Scientist: The target is the damage-inducible protein DinB from Echinicola: MEMIVFFKELFDYVFTQNQRIIQQLRDQPDKASERSQLLLSHIVNAHHIWNAKIIQSTPLMKPWDLHSLEKVDSMDRENLENTRAILSEMELDQEVPYRLRGRKTFHHPVGDLLFQVVNHTAYHRGQIATEFRKCGMEPIMSEYIVHKMTGNKKK

The starting minibinder is: QDRLRERFDLQVARELISRGFPDQDEALRFVRIMAGGAPYPSDDPNSPAARVFRRLSDDDDYLLFGSPPPRRQ

Computed backbone of the complex, before any changes:
Amino acid sequence: MEMIVFFKELFDYVFTQNQRIIQQLRDQPDKASERSQLLLSHIVNAHHIWNAKIIQSTPLMKPWDLHSLEKVDSMDRENLENTRAILSEMELDQEVPYRLRGRKTFHHPVGDLLFQVVNHTAYHRGQIATEFRKCGMEPIMSEYIVHKMTGNKKK
Amino acid sequence: QDRLRERFDLQVARELISRGFPDQDEALRFVRIMAGGAPYPSDDPNSPAARVFRRLSDDDDYLLFGSPPPRRQ
């Protein structure tokens, strides 16, 4: 119950930061590096893949497929919709079988796989911030606690 | 959970149509077969289904890596 609410807040945070990165890349197309776009593409690819594993369906994207910003934006929205559906229809402690790394089957609870998405996204946002600084773009301050500070003032 | 999978599969099916699948029914059939882990039967190696199957079968473990695979020469 409270844990489900916490996960919903975590994915609102993830989505908000992804959208901030998308917008900054749109605003400065002449400074944006291919590496920044590739890292952002990887974030949405991995989220899509983990959603598919949790749902027991087939992902279409490879981990490092490069996408246009428009495609990234649509995937980011679909990923959030699918994660919200997972949170509504599955239990966080429900074990999920999935394959990775050459066909070995793993079993982990839904909550672990969803948190993998949250944590993995933060890791790559750090890399994107470094790329932004290298390219003369202002790095985005995407810390979770900063989001909570500003989120409390939203309407 | 069946509704969750159906919704996800429809999203994937729309993407498959954009990659050359002839219609939604064929795309959904492909998605269900692939999700079950069986190889997709194909009589035409140049069909959209055969191309997508090969690309997905070439998947690697770079999901967990912090950087992309090395560029091929």

Colleague: All the structures and binding changes here come from computer prediction, with nothing measured at the bench.

Scientist: With the starting design as the template, what does R7H+F65L do?

Colleague: Predicted affinity stays about level, so the template stands. In the binder's first helix, H7 replaces a salt bridge to target E81 with a hydrogen bond. In its tail, L65 settles against target H120 and Y123, where F65 made only glancing contacts. Nearby binder residues lose their hold on target P63, L100 and Q127, so gains and losses may cancel.

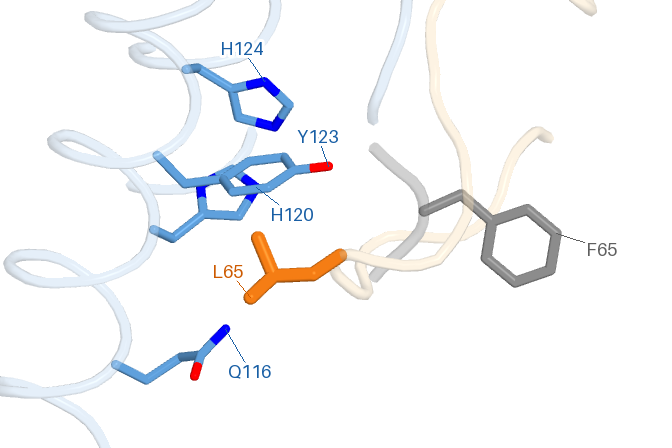
F65L near target H120 and Y123, with the old side chain gray, the new one orange and target residues blue. Only one of the repeated predictions is pictured each time, with dashes for its possible hydrogen bonds; the discussion ignores those that don't recur across predictions.

Scientist: How about R5S+L64E?

Colleague: It is predicted to bind about equally well, and we keep the template. Shortening binder R5 loosens its contact with target I55. In the fourth helix, E64 lies against target P63, and binder F65 takes over the contact L64 had with target L100. That handover may cushion the loss of the leucine.

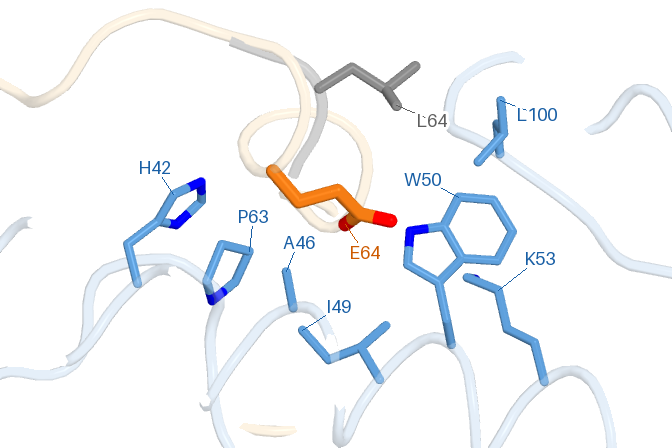
L64E with target P63, L100 and neighbouring residues.

Scientist: And L4K+F8Y?

Colleague: Predicted affinity falls sharply, and no reliable bound structure emerges. In the template, binder L4 sits among target I55, A85, I86, E89 and M90, while F8 lies against target H48, A52, I55, S57 and N82. A charged lysine plausibly suits that largely hydrophobic site poorly, though this pair cannot separate the two replacements.

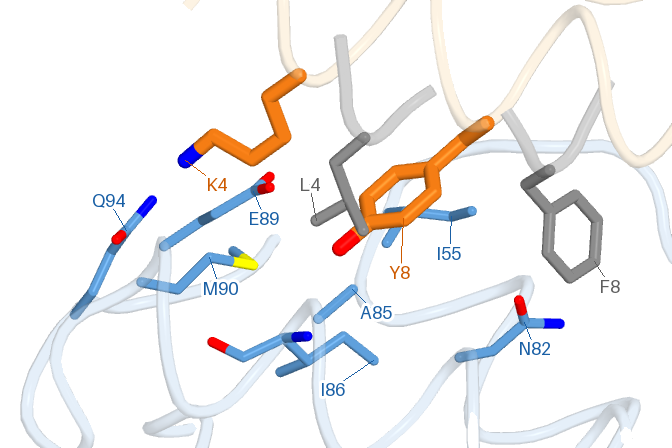
F8Y and L4K with target I55, N82, A85, I86 and M90.

Scientist: What happens with R5V+E15W+A35S?

Colleague: It comes out far behind in the prediction, with no trustworthy placement. Binder E15 had lain against target L60 and M61 and paired with K71, a salt bridge tryptophan cannot make. Binder R5 touched target I55, and A35, in the second helix, met target S57 and T58. Any of these could be disturbed.

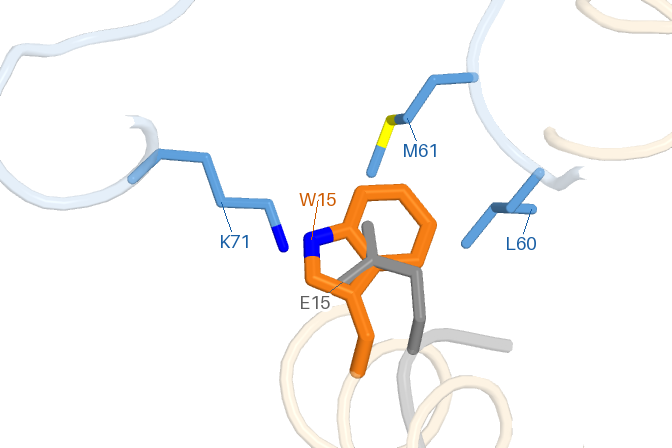
E15W with target L60, M61 and K71.

Scientist: What about L16Q+P68Y?

Colleague: This is a much poorer predicted binder, and its position on the target is uncertain. Binder L16 helped cover target L60, and P68 in the tail rested against target L38 and W64. Glutamine makes the first contact polar, and tyrosine swaps a compact, rigid residue for a bulky one. Either could be costly.

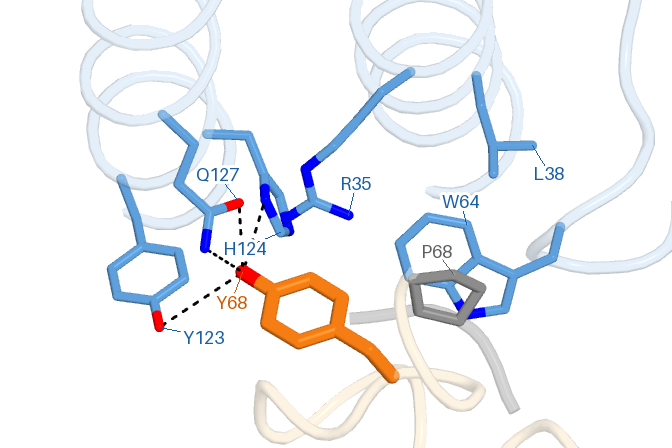
P68Y with target L38, W64 and nearby residues.

Scientist: How does Q1R+L56F+L64R fare?

Colleague: The modelled interaction gets weaker. Binder R1 finds no lasting partner, F56 in the third helix reaches target P59 as well as L60, and R64 still touches target L100. However, binder D61 loses contact with target R101, and backbone hydrogen bonds to target W64 and Q127 disappear. Those losses may outweigh the added contact.

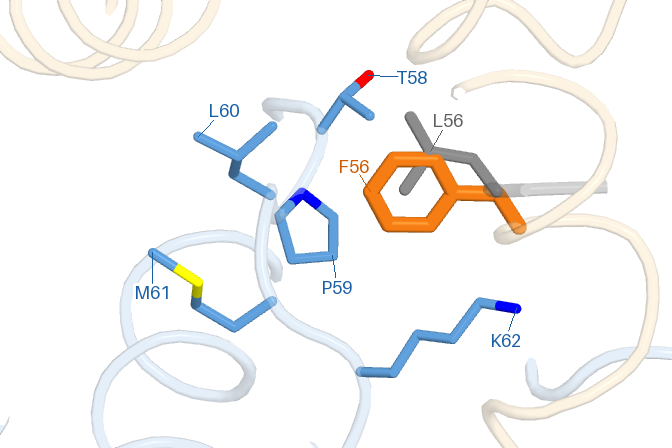
L56F with target P59, L60 and the surrounding loop.

Scientist: What comes of M34F+G66D?

Colleague: Predicted affinity rises, and this variant becomes the template. Binder F34 rests on target T58, as the methionine did. In the tail, G66 offered a backbone hydrogen bond to target Q127, whereas D66 leans against target Y123 and hydrogen-bonds to it. A carboxylate suits a tyrosine hydroxyl, but the phenylalanine may contribute too.

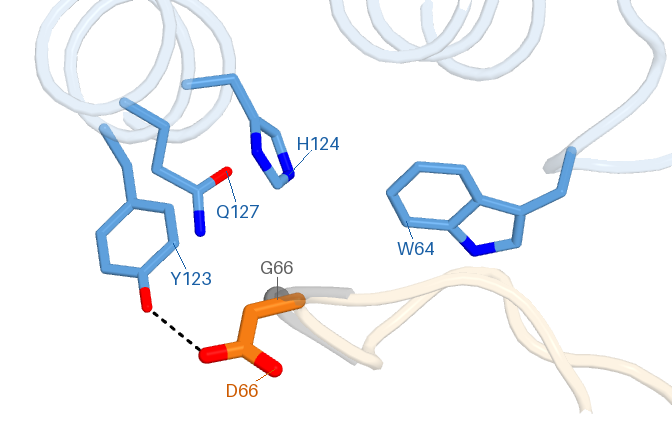
G66D with target W64, Y123, H124 and Q127.

Scientist: On that template, what does E15R+L16F do?

Colleague: It is predicted to bind worse. Reversing the charge at binder position 15 trades the salt bridge with target K71 for one with E78, plus a hydrogen bond to S74. Both new side chains touch target L60, but binder L56 no longer does. The larger residues may disturb the fit around that leucine.

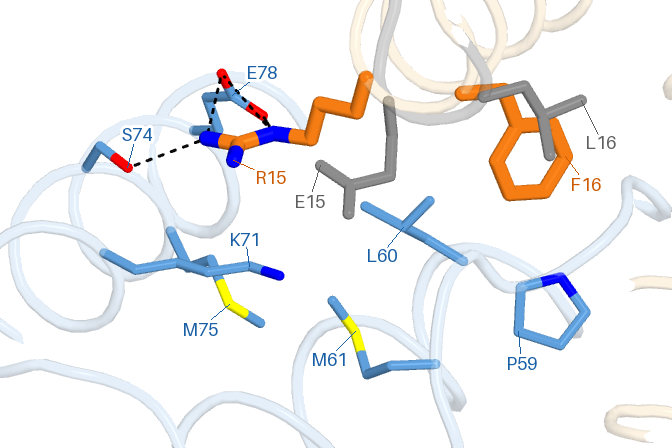
E15R and L16F with target L60, K71, S74 and E78.

Scientist: And D9H+D59W?

Colleague: That pair comes out behind in the prediction. Binder H9 keeps the hydrogen bond to target S57, and W59, replacing a barely engaged loop aspartate, lies against target P59 and K62. Meanwhile binder L4 loses target E89, and L64 loses target L100. Accommodating the new rings may shift the binder unfavorably.

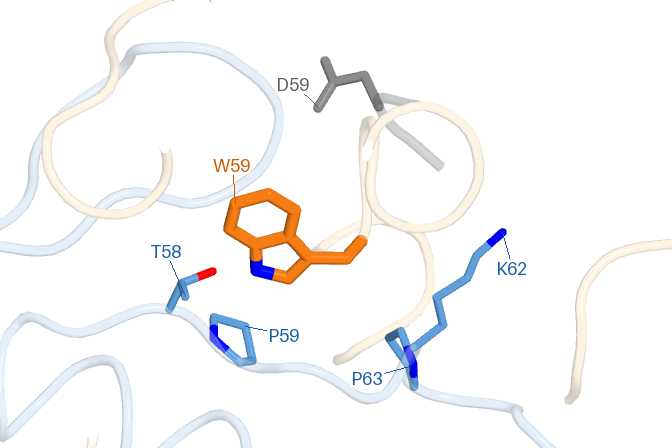
D59W with target P59 and K62, the old binder laid onto the new pose.

Scientist: What about R5N+Q11R+L63Y?

Colleague: Predicted affinity drops steeply, leaving no dependable model of the complex. Binder R5 was only lightly engaged, and Q11 hydrogen-bonded to target N82. Binder L63 sat in a hydrophobic pocket of target A46, I49, W50 and P63. Tyrosine may be too large there, although three replacements together leave the cause open.

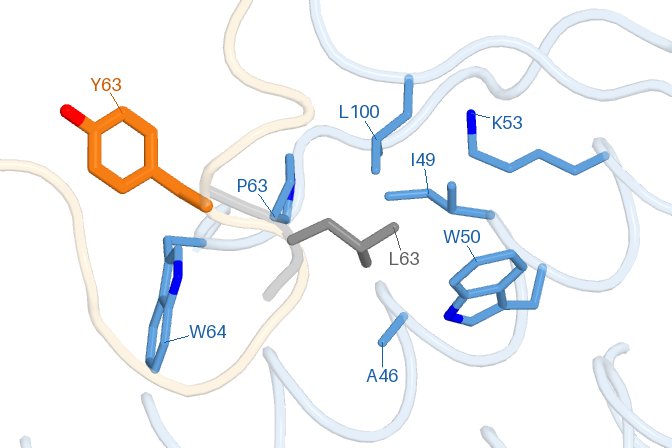
L63Y with target A46, I49, W50 and P63.

Scientist: How does R7K+D60Y+Y62K compare?

Colleague: It is a poorer predicted binder. Binder K7 preserves the salt bridge to target E81, and Y60 gains target P59. But K62 in the binder's fourth helix loses the tyrosine's stacking and backbone hydrogen bond with target W64, and binder L63 leaves target A46, I49 and W50. New salt bridges to target K53 and K62 apparently cannot compensate.

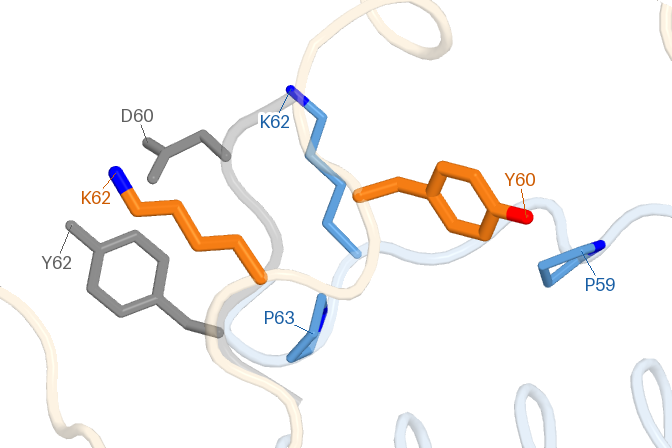
D60Y and Y62K with target P59, K62 and P63, the old binder laid onto the new pose.

Scientist: What does F8L+D61Y+D66A give?

Colleague: A far weaker modelled interaction, with no clear binding arrangement. Leucine removes the ring that binder F8 laid against target H48, A52, I55 and S57, and alanine cannot make binder D66's hydrogen bond to target Y123. Tyrosine also adds bulk at the lightly engaged binder position 61. Their separate costs are unknown.

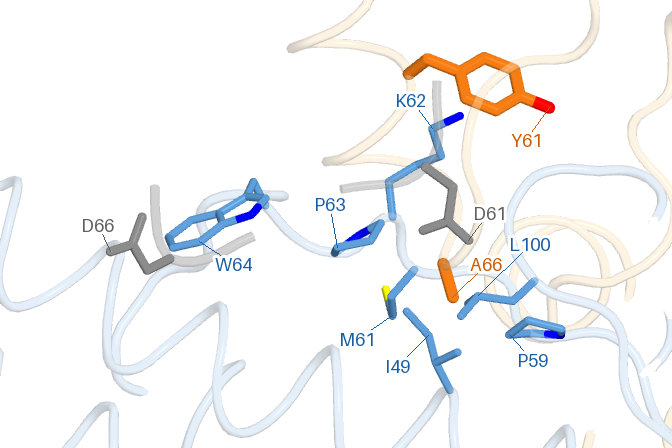
D66A and D61Y with target K62, P63, W64 and L100, the variant laid onto the earlier design's pose.

Scientist: And D9T+V52D?

Colleague: It is predicted to bind far worse, and cannot be placed with confidence. Binder D9 hydrogen-bonded to target S57, while V52 in the third helix only grazed target L60. Those contacts hardly explain such a fall. Threonine is a poor helix former, and aspartate at 52 could upset the binder's own fold, but both are guesses.

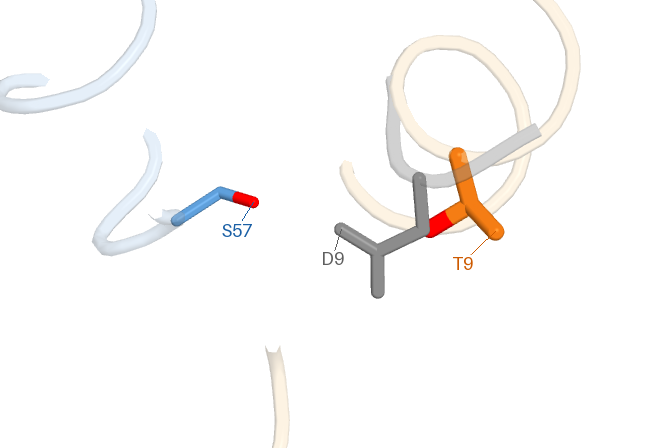
D9T with target S57.

Scientist: What happens with F34L+D58E+Y62I?

Colleague: Predicted affinity hardly moves, so the template stays. Binder L34 mostly withdraws from target T58, E58 keeps the backbone hydrogen bond to target K62, and I62 still touches target W64, without the backbone bond. Binder D66 also loses its hydrogen bond to target Y123, so that bond seems dispensable here. Hydrophobic cover on target W64 may matter more.

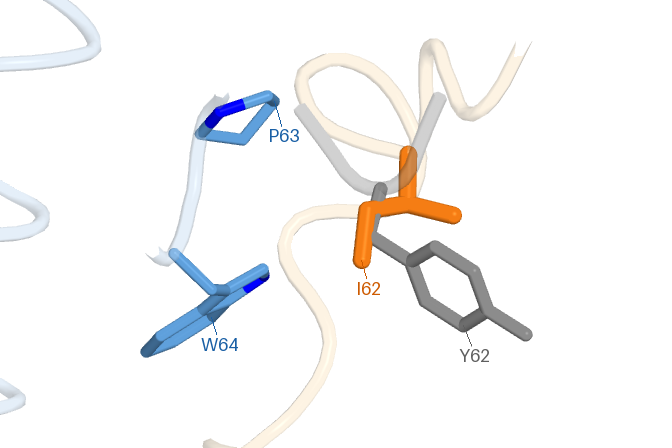
Y62I with target P63 and W64.

Scientist: How about F8Y+D9N?

Colleague: This one comes out ahead in the prediction and is the new template. Binder Y8 keeps the ring against target A52, I55 and S57 and adds a hydrogen bond to the backbone of target T58. N9 retains the bond to target S57, and binder R5 and A35 gain backbone contacts nearby. Tyrosine evidently can fit, which casts suspicion on L4K in the earlier pair, although the template then was different.

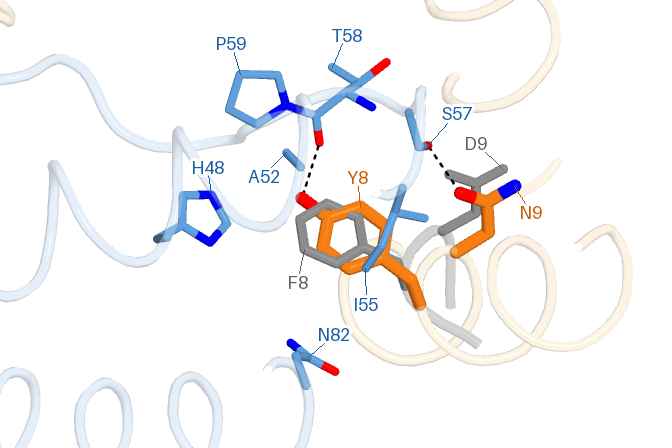
F8Y and D9N with target A52, I55, S57 and T58.

Scientist: From there, what does R5V+E15D+L63V do?

Colleague: Predicted affinity falls a long way. Binder V5 loses the arginine's hydrogen bonds to target I55 and Q56, and N9 lets go of target S57. D15 still pairs with target K71. V63 stays in the pocket but no longer reaches target L100. Valine at binder positions 5 and 63 may be too short, and its branching also disfavors helices.

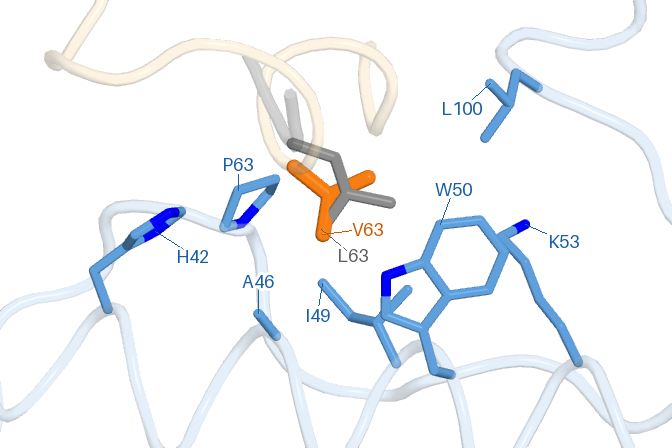
L63V with target A46, I49, W50, P63 and L100.

Scientist: What about Q1S+D58T+F65R?

Colleague: It is a better predicted binder, so it takes over as template. Binder T58, in a loop, hydrogen-bonds to target K62, which the aspartate had only brushed, and binder R19 gains target L60. Yet S1 gives up contacts with target M90 and Q94, and R65 puts a positive charge near target R101. The contacts explain this gain only partly.

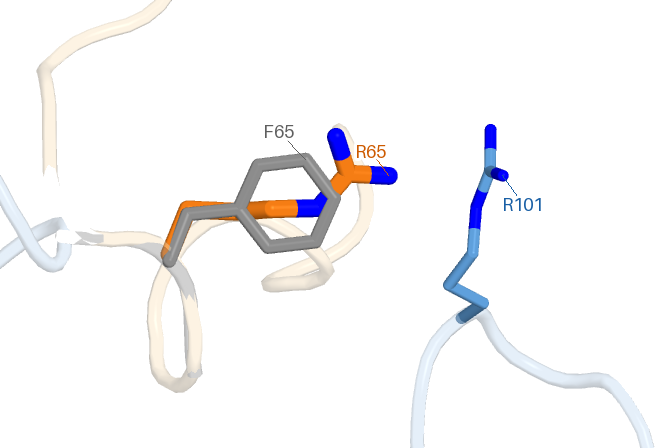
F65R with target R101.

Scientist: And Q11R+R55Y+S67E?

Colleague: The modelled interaction gets stronger, and these replacements join the template. Binder R11 keeps the hydrogen bond to target N82, so arginine there seems an unlikely sole cause of the earlier drop. In the third helix, Y55 lies along target K62 and hydrogen-bonds to target D65, replacing a salt bridge but removing a positive charge beside that lysine. In the tail, E67 trades a backbone bond to target W64 for a salt bridge with target R35. Binder Y8 loses its bond to target T58, while binder V31 gains one.

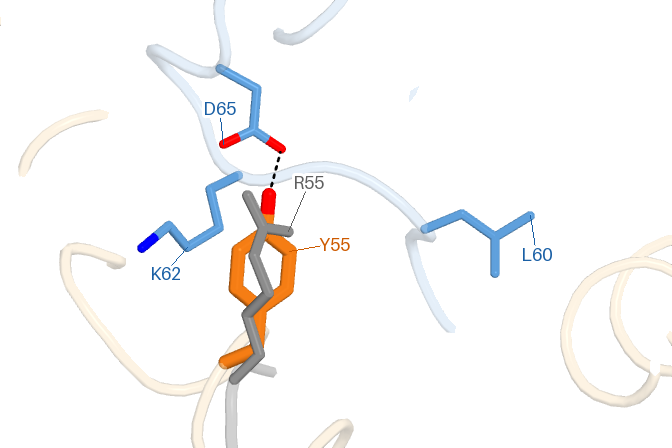
R55Y with target L60, K62 and D65.

Scientist: What does D59N+E67M do?

Colleague: It is predicted to bind worse, and the template is retained. Both replacements remove a negative charge: binder D59 paired with target K62, and E67 with target R35. N59 only skims target P63, and M67 makes a backbone hydrogen bond to target W64. Even with a new salt bridge from binder R11 to target E81, the lost pairings are a plausible cause.

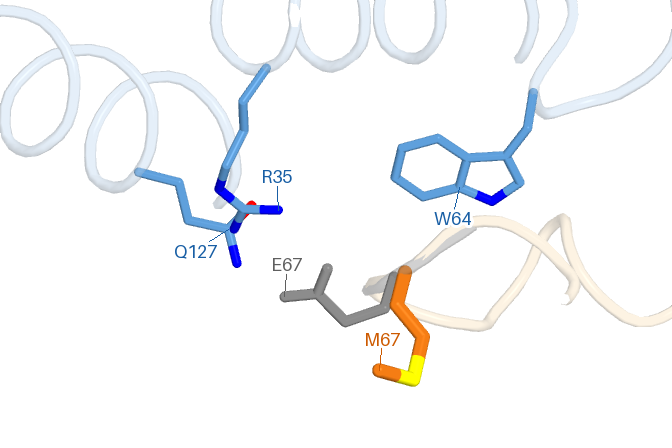
E67M with target R35, W64 and Q127.

Scientist: Which design is best overall?

Colleague: The one carrying Q1S+F8Y+D9N+Q11R+M34F+R55Y+D58T+F65R+G66D+S67E. It is predicted to bind far better than the start, with a confidently modelled interface: SDRLRERYNLRVARELISRGFPDQDEALRFVRIFAGGAPYPSDDPNSPAARVFRYLSTDDDYLLRDEPPPRRQ

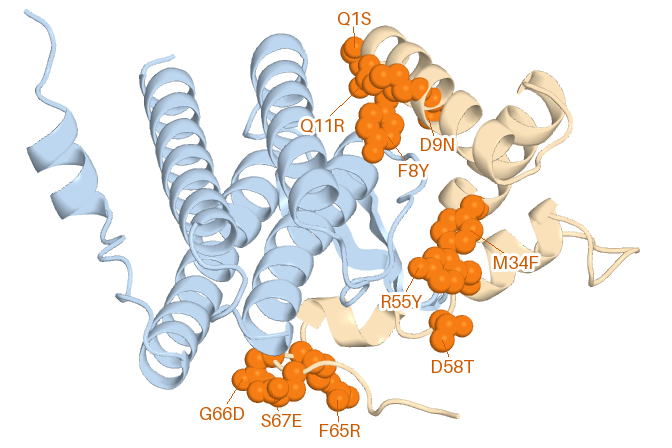
The whole final complex, with the target pale blue, the binder pale orange and side chains that differ from the start as orange spheres.

Scientist: So what does this target want from a binder?

Colleague: The predictions favor hydrophobic anchors with polar partners around them, though no replacement was assessed alone. Binder L4 and an aromatic residue at 8 cover the patch around target I55. Binder V12, L16 and L56 surround target L60. Leucine at binder position 63 fills the pocket of target A46, I49, W50 and P63, while a hydrophobic residue at 62 and prolines at 68 and 69 cover target W64.

Around these, the predictions favor binder N9 for target S57, Y55 for target K62 and D65, D66 for target Y123, and acidic residues at 59 and 67 for target K62 and R35. Binder position 65 tolerates varied side chains. They argue against charge at binder position 4, valine at 5, resizing L63, crowding target L60 and neutralizing those two acids together. New contacts also tend not to help when they displace an existing anchor.